Designing an antibody Fv against the alanine-rich helices of an isomerase

A helical surface rich in alanine gives a binder little to grip. Methyl groups offer only shallow hydrophobic contact, while the polar side chains among them need partners if they are buried. That was the problem on 5-carboxymethyl-2-hydroxymuconate isomerase from Novispirillum itersonii.

Target sequence: MPQNRLTCTQSVLSAVDLKVPLAAIHADLVSVAGAALQDCKTQIRVADAVMVGDGTGPQDVLHLDLGLLTGRSPEVLTAVGQAAVAHLRAALPGSLAAVQVSVRVVEMDRATYFKG

Starting Fv: VH: EVQLQESGPSLVKPSQTLSLTCSVTGDSITNDIWSWIRKFPGNKLEYMGYIFPGGFTDYHPSLKSRISITRDTSKNQYYLQLNSVTTEDTATYYCASRLGAVWGAGTTVTVSS VL: DIVLTQSPATLSVTPGDSVSLSCRASQSVSGVLHWYQQKSHESPRLLIKYAKQLESGIPSRFSGSGSGTDFTLSINSVETEDFGMYFCQQNLGFQLTFGGGTKLEIK

The predicted pose of the binder on its target:
Amino acid sequence: MPQNRLTCTQSVLSAVDLKVPLAAIHADLVSVAGAALQDCKTQIRVADAVMVGDGTGPQDVLHLDLGLLTGRSPEVLTAVGQAAVAHLRAALPGSLAAVQVSVRVVEMDRATYFKG
Amino acid sequence: EVQLQESGPSLVKPSQTLSLTCSVTGDSITNDIWSWIRKFPGNKLEYMGYIFPGGFTDYHPSLKSRISITRDTSKNQYYLQLNSVTTEDTATYYCASRLGAVWGAGTTVTVSS
Amino acid sequence: DIVLTQSPATLSVTPGDSVSLSCRASQSVSGVLHWYQQKSHESPRLLIKYAKQLESGIPSRFSGSGSGTDFTLSINSVETEDFGMYFCQQNLGFQLTFGGGTKLEIK
Repeated sequence: MPQNRLTCTQSVLSAVDLKVPLAAIHADLVSVAGAALQDCKTQIRVADAVMVGDGTGPQDVLHLDLGLLTGRSPEVLTAVGQAAVAHLRAALPGSLAAVQVSVRVVEMDRATYFKG
Repeated sequence: EVQLQESGPSLVKPSQTLSLTCSVTGDSITNDIWSWIRKFPGNKLEYMGYIFPGGFTDYHPSLKSRISITRDTSKNQYYLQLNSVTTEDTATYYCASRLGAVWGAGTTVTVSS
Repeated sequence: DIVLTQSPATLSVTPGDSVSLSCRASQSVSGVLHWYQQKSHESPRLLIKYAKQLESGIPSRFSGSGSGTDFTLSINSVETEDFGMYFCQQNLGFQLTFGGGTKLEIK
């Protein structure tokens, strides 16, 4: 039951149709992690403000948390995280080459995850 | 600048194992997902499989019983092994990044007795 | 497998013409579709990623459009260096497939 959250600056949201790389990331969660496509959910949020480093360089970010139920091997978790970074990086136009792109895989306890 | 180069035999006999090497320069193979792709006579392209930075692999279902992709991070190389080849495996073999930004030059392998 | 059907199989044009190449997917690929050029004796070169995004270093006369199942590569004012094979490729998950290609040739 992937519960994902993408946070980016407005500069990224305005320049990239994020649904396209997210569709690829959801398909990778199905292929590699065994998720059901209809259970893959990603919320896109824009940061009100960011601080990168000392504030003097590029201040554009793109971060994705992948929330997965426990039970997958470290190799699978690494594979989906690396695939997600690759899709997000490849989807950025050259004008955003300096964007800080990151993905974190977070495991969720099966005993405390509920859906209605 | 990332560069990929295939190497290996140009001729393999049927039923034998095809073994190819991809040498990567300009980046560590642990920084990307790497693939093997082949082009048949008649210009049909086929993805064969992938290897991830952590060593995880995934293969095309039609090849799964006879393909192996491995790596040696100390040499910055990854490998294709295709067992029990037939004349239908005659193709130009490419190594490439998963998203296709970088390709090797390709190596043509003929399977013939 | 997701089948990609490219049309036409061959397109004969004069330099300076503008052309469109079609790629149709057997099911939705959600815009996760890439276009490659392959000239004789060369490896494929990525032109367009994610249906619409021009790859770095590719001339602006190339553009991509479409979503879902129907995709188009457009070349505005074909140059002599553009002749060769063009392939679409879907990258939705790990069951990757290529189209059969369109040959762009001089008239």

All structures and outcomes here were computed, with each predicted complex judged at its interface, and none was measured. Binder residues carry VH or VL, and unprefixed residues belong to the target. Numbering is sequential along each chain and follows no antibody scheme. The parent means the best design at that point.

The first variant combined VH F56->Q with VL Y50->W and ranked far lower than the start. VH F56 had covered V32 and A79, while VL Y50 had rested against V20, A90 and A91 and hydrogen-bonded to H87. The variant could not be placed reliably, so its contacts were unknown.

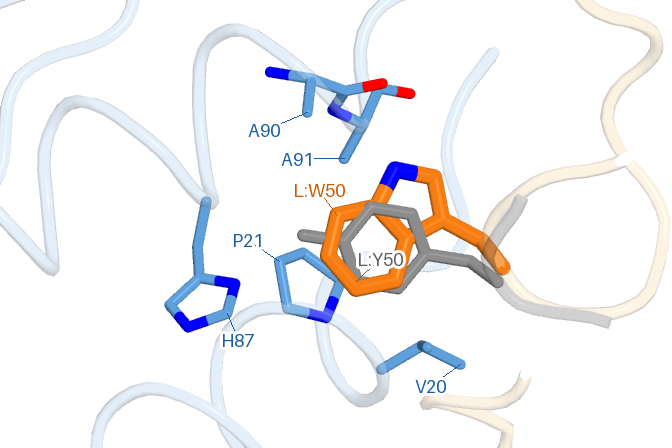
VL Y50->W laid onto the parent's pose near V20, H87, A90 and A91, with the old side chain gray, the new one orange and target residues blue. Here and below, any dashes link polar atoms that lie close in one sampled model; a bond that most other predictions lack is treated as absent in the text.

VH R98->W, VL Q53->M and VL L96->A together came out ahead in the prediction. In CDR-H3, the arginine's salt bridge to D28 and hydrogen bond to H87 gave way to tryptophan packing against A86, H87 and A90. In CDR-L2, methionine traded a hydrogen bond to the A91 backbone for contact with A91, L92 and P93. VL position 96 made no lasting contact either way. Backbone hydrogen bonds also formed from VH G54 to Q82 and VL G93 to D28, although VH L99 left A86 and H87. Broad nonpolar side chains plausibly suited this patch, but no edit was isolated. All three were carried into the new parent.

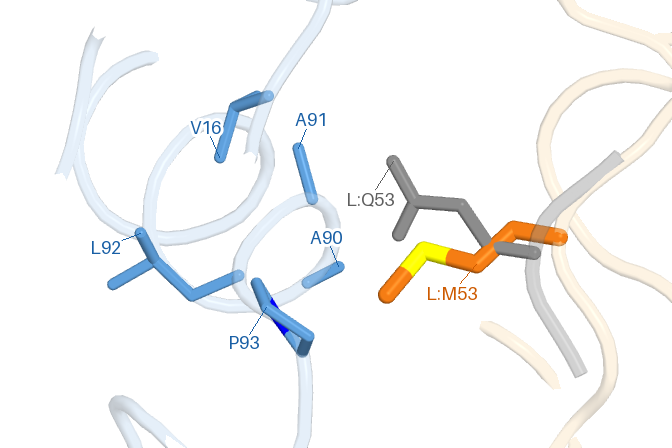
VL Q53->M beside A91, L92 and P93.

With VH F52->L, VH T57->F and VL G93->N, the next variant fell far behind that parent. The leucine touched T78 and A79 instead of A79 and A83, and VH position 57 stayed off the target. In CDR-L3, the glycine's backbone bonds to D28 and S31 were replaced by asparagine contacts with S31 alone. VH F56 also lost V32 and A79, suggesting that CDR-H2 had loosened.

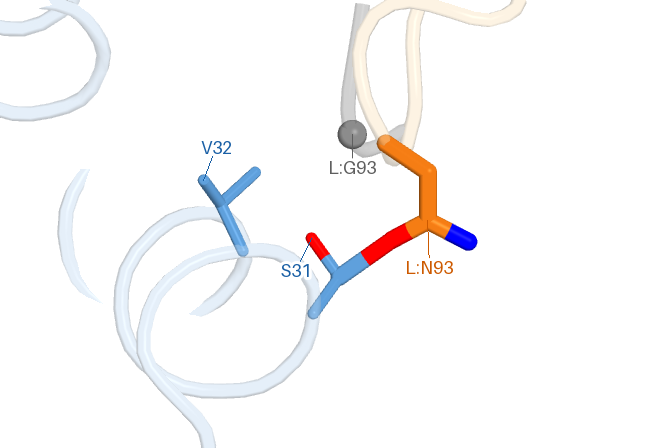
VL G93->N near S31 and V32, with the parent laid onto the new pose.

VL Y50->H plus VL L92->P was much less likely to bind, by the model. Histidine kept the tyrosine's packing partners but lost the hydrogen bond to H87, and proline gave up the leucine's contact with A27. Either loss could have mattered, as could proline's constraint on CDR-L3.

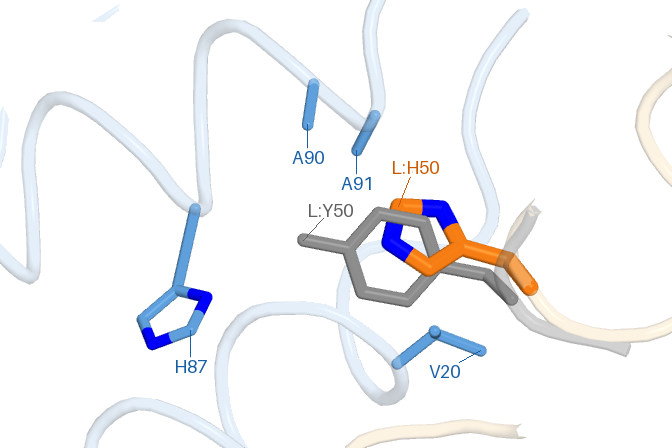
VL Y50->H among V20, H87, A90 and A91.

A variant carrying VH F52->I, VH F56->G and VL V32->W ranked far lower. It removed both rings around A79 and put a bulky indole where the CDR-L1 valine had met A24. No dependable pose emerged, so lost packing and crowding were only possible explanations.

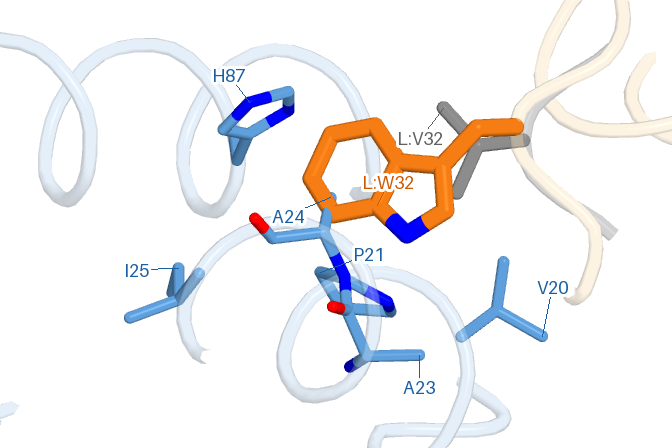
VL V32->W laid onto the parent's pose near V20, A23 and A24.

Pairing VH F56->W with VL G93->Y put the design far behind in the prediction. Both edits added bulk, one over V32 and A79 and the other where the binder's backbone met D28 and S31. Room may have been short, but the model settled on no clear arrangement.

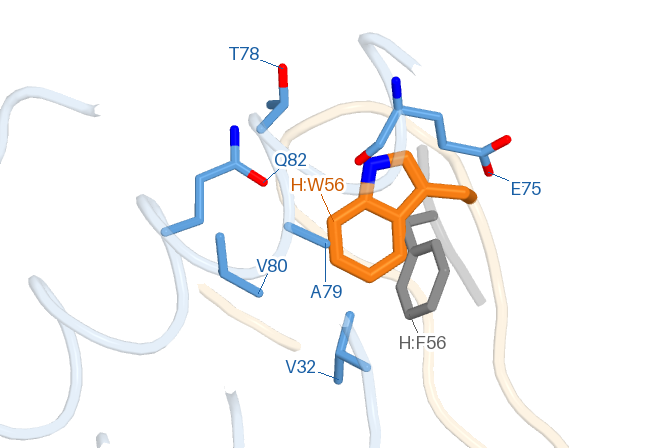
VH F56->W laid onto the parent's pose near V32, E75 and A79.

VH F52->Y, VH W98->L and VL Y50->F ranked far below the parent. The Fv sat differently: VH Y52 moved from A79 and A83 to A24, D28 and H87, hydrogen-bonding to D28. VH L98 only grazed S31, and VL F50 lay against S31 and G34, both having left the A90 patch. Two of these edits merely added or removed a hydroxyl, yet the set rearranged the interface.

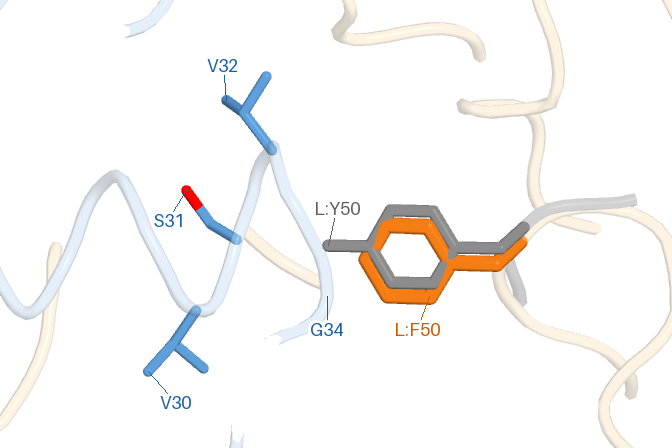
VL Y50->F near S31 and G34, with the parent laid onto the new pose.

The combination of VH G55->D, VL V32->T and VL F94->Y came out far behind. VH G55 had made no stable contact, VL V32 had touched A24, and VL F94 had lain against D28, A83 and H87. Added polarity may have been costly to bury, though there was no trustworthy pose to check.

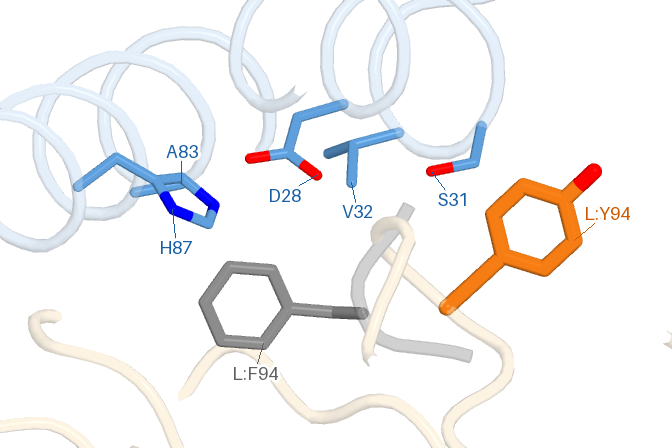
VL F94->Y laid onto the parent's pose near D28, A83 and H87.

VH F52->L with VL S30->N made binding much less likely, by the model. The leucine met Q82 in place of A79 and A83, while the asparagine, like the serine, only skimmed the target. Across the interface, VL M53 lost L92 and P93, and VL F94 lost H87.

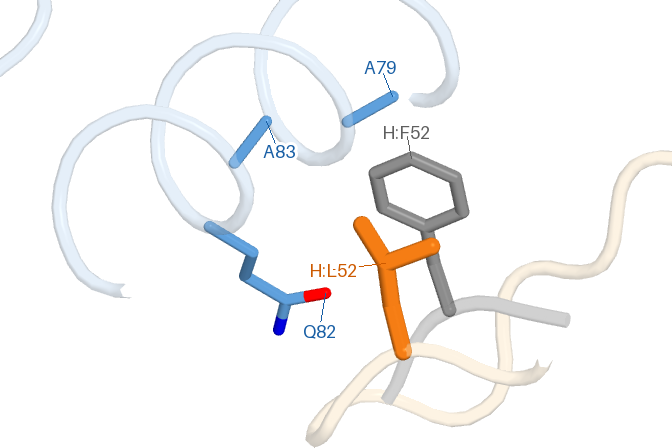
VH F52->L beside A79, Q82 and A83.

VL S30->N appeared again, now with VH D58->S, and this variant ranked higher. The CDR-L1 asparagine settled against A23, which serine had only brushed, and VL F94 gained a backbone hydrogen bond to D28. VH position 58 had no persistent contact before or after, so contacts did not explain any part it played. Both edits joined the parent. The comparison suggested that VH F52->L had been the liability in the preceding variant.

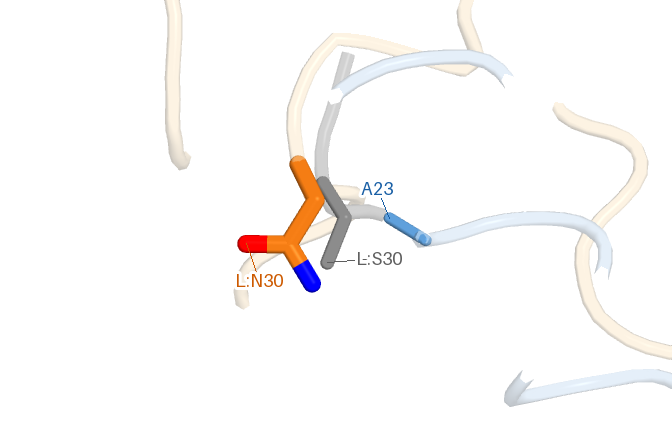
VL S30->N beside A23.

Against this updated parent, VL L92->E and VL G93->R came out far behind in the prediction. Glutamate lost the leucine's contact with A27, and arginine leaned on S31 without the glycine's backbone bonds to D28 and S31. The pose shifted, separating VH W98 from A90. Long charged side chains seemed ill suited to so close an approach.

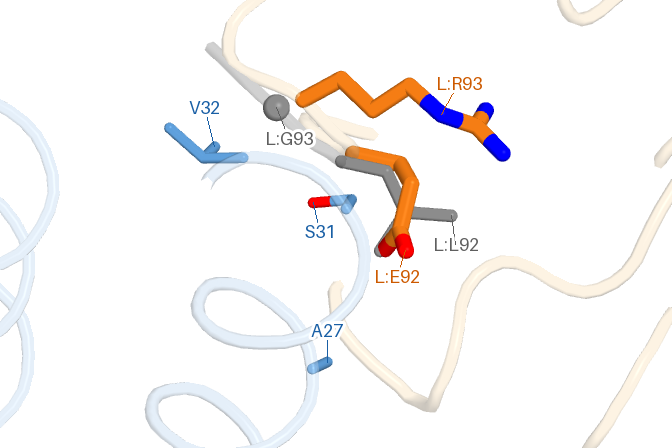
VL L92->E and VL G93->R near A27, S31 and V32, with the parent laid onto the new pose.

VL G31->L together with VL Y50->A ranked far lower. The glycine had been just within reach of V20, and alanine could supply neither the tyrosine's broad ring nor its hydroxyl for H87. The predicted placement was too uncertain to assign new contacts.

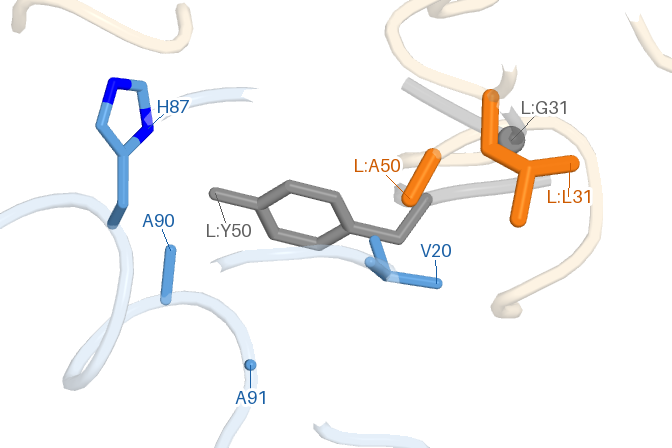
VL Y50->A and VL G31->L with V20, H87, A90 and A91.

The model judged VH P53->A, VH G55->N and VL Y50->W much less likely to bind. VH A53 exchanged packing against Q82 for a backbone bond to it, VH N55 lost a faint contact with E75, and VH G54 lost its bond to Q82. The tryptophan spread onto P21 and A24 and bonded to the A90 backbone, but the hydrogen bonds to H87 disappeared. Wider coverage apparently did not repay these losses.

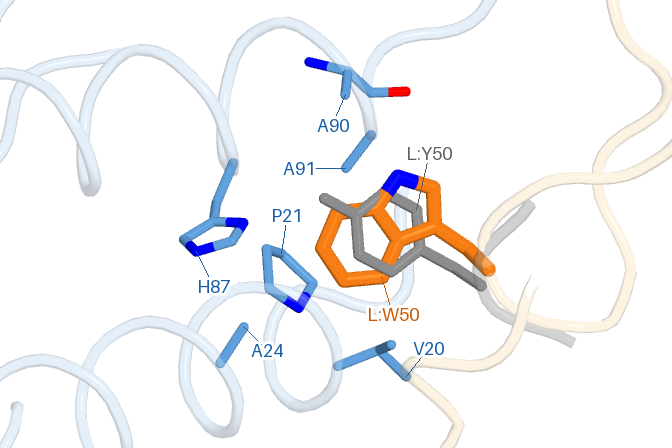
VL Y50->W among V20, P21, A24, H87, A90 and A91.

VH L99->I, VL K49->R and VL F94->M left the next variant far behind. The isoleucine made firmer contact with A90, and the framework arginine kept the lysine's bond to the A90 backbone. Methionine retained only packing against D28, losing A83, H87 and the backbone bond. VH W98 also lost A90, so the missing ring was a plausible cause but not the only one.

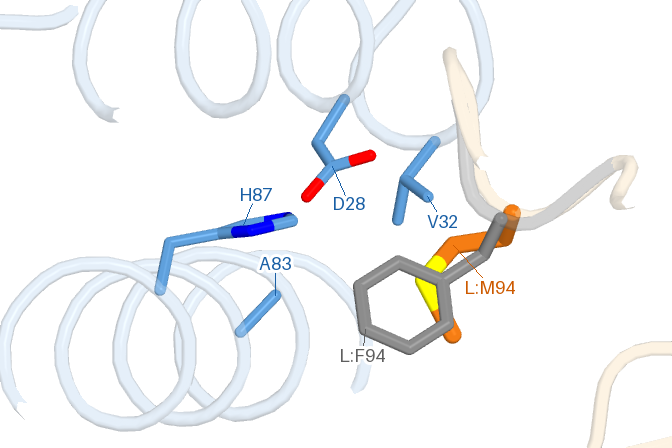
VL F94->M near D28, A83 and H87.

A far lower ranking followed VH F52->Y, VH W98->R and VL G93->P. These edits added a hydroxyl near A79 and A83, restored a charge beside H87, and removed the backbone NH from a residue that had bonded to D28 and S31. Without a reliable pose, their effects could not be traced.

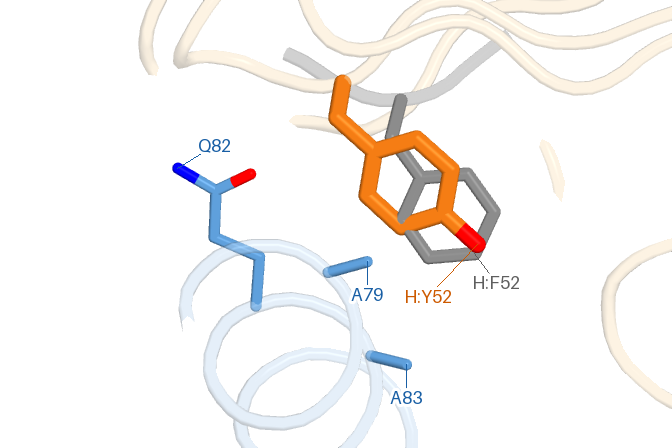
VH F52->Y with A79, Q82 and A83.

VH F52->L, VL Y50->M and VL G93->D came out behind the parent. Leucine held A79 but lost A83, and methionine preserved the tyrosine's packing without its bonds to H87. Aspartate replaced the glycine's backbone bonds with glancing contacts, and may have been repelled by D28.

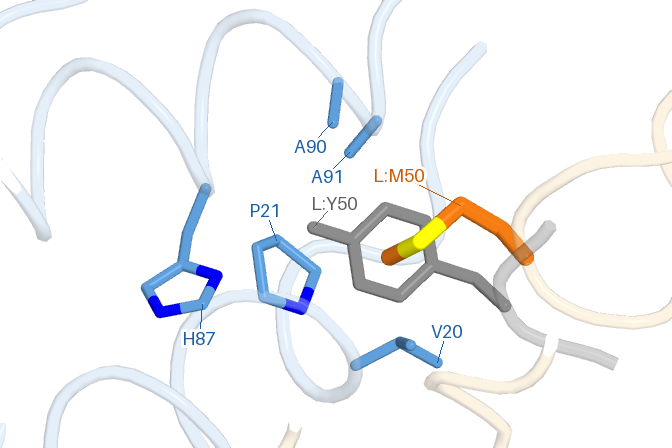
VL Y50->M among V20, H87, A90 and A91.

The variant with VH I33->S, VH P53->Y and VL G31->V ranked lower. VH position 33 and VL position 31 remained marginal contacts, while tyrosine reached beyond Q82 to V85. The Fv shifted, perhaps to accommodate that ring, and VH F52 lost A79, VH F56 lost V32 and VH W98 lost A90.

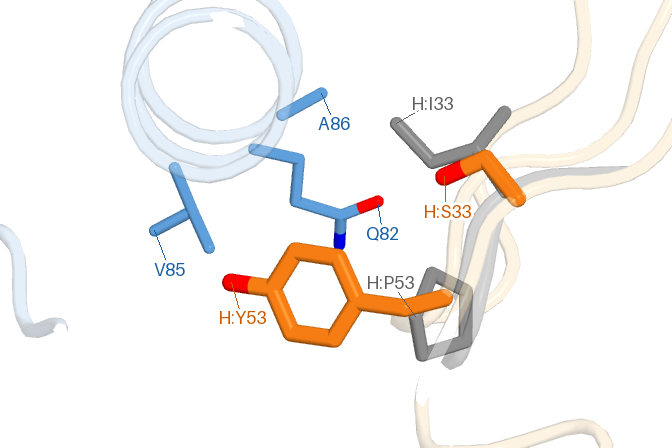
VH P53->Y and VH I33->S near Q82, V85 and A86, with the parent laid onto the new pose.

The best design overall carried VH D58->S, VH R98->W, VL S30->N, VL Q53->M and VL L96->A. It ranked far higher than the start, and its interface was predicted with confidence.

Final Fv: VH: EVQLQESGPSLVKPSQTLSLTCSVTGDSITNDIWSWIRKFPGNKLEYMGYIFPGGFTSYHPSLKSRISITRDTSKNQYYLQLNSVTTEDTATYYCASWLGAVWGAGTTVTVSS VL: DIVLTQSPATLSVTPGDSVSLSCRASQSVNGVLHWYQQKSHESPRLLIKYAKMLESGIPSRFSGSGSGTDFTLSINSVETEDFGMYFCQQNLGFQATFGGGTKLEIK

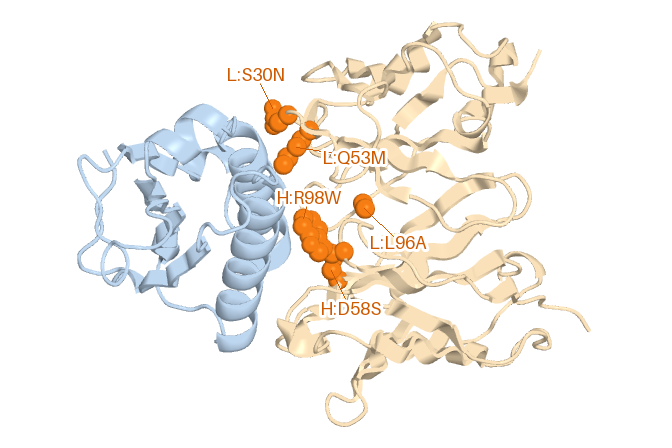
The final complex, with the target pale blue, the binder pale orange and side chains that differ from the start as orange spheres.

The predictions favored aromatic rings over this target's small side chains: VH F52 and VH F56 around A79, VH W98 across A86, H87 and A90, and VL F94 against D28, A83 and H87. At VL position 50 they favored tyrosine, which combined packing with hydrogen bonds to H87. Around these, the preferred design placed VL M53 on A91 to P93, VL L92 on A27 and VL N30 on A23, while the glycines VH G54 and VL G93 brought backbone close enough to bond with Q82, D28 and S31.

Variants ranked lower when they replaced those rings, even with other aromatics, gave VL G93 a side chain, or put charge into CDR-L3. Since the edits came in groups, these were patterns rather than isolated effects, but they favored adding nonpolar coverage while preserving the pose and the hydrogen bonds from tyrosine and backbone.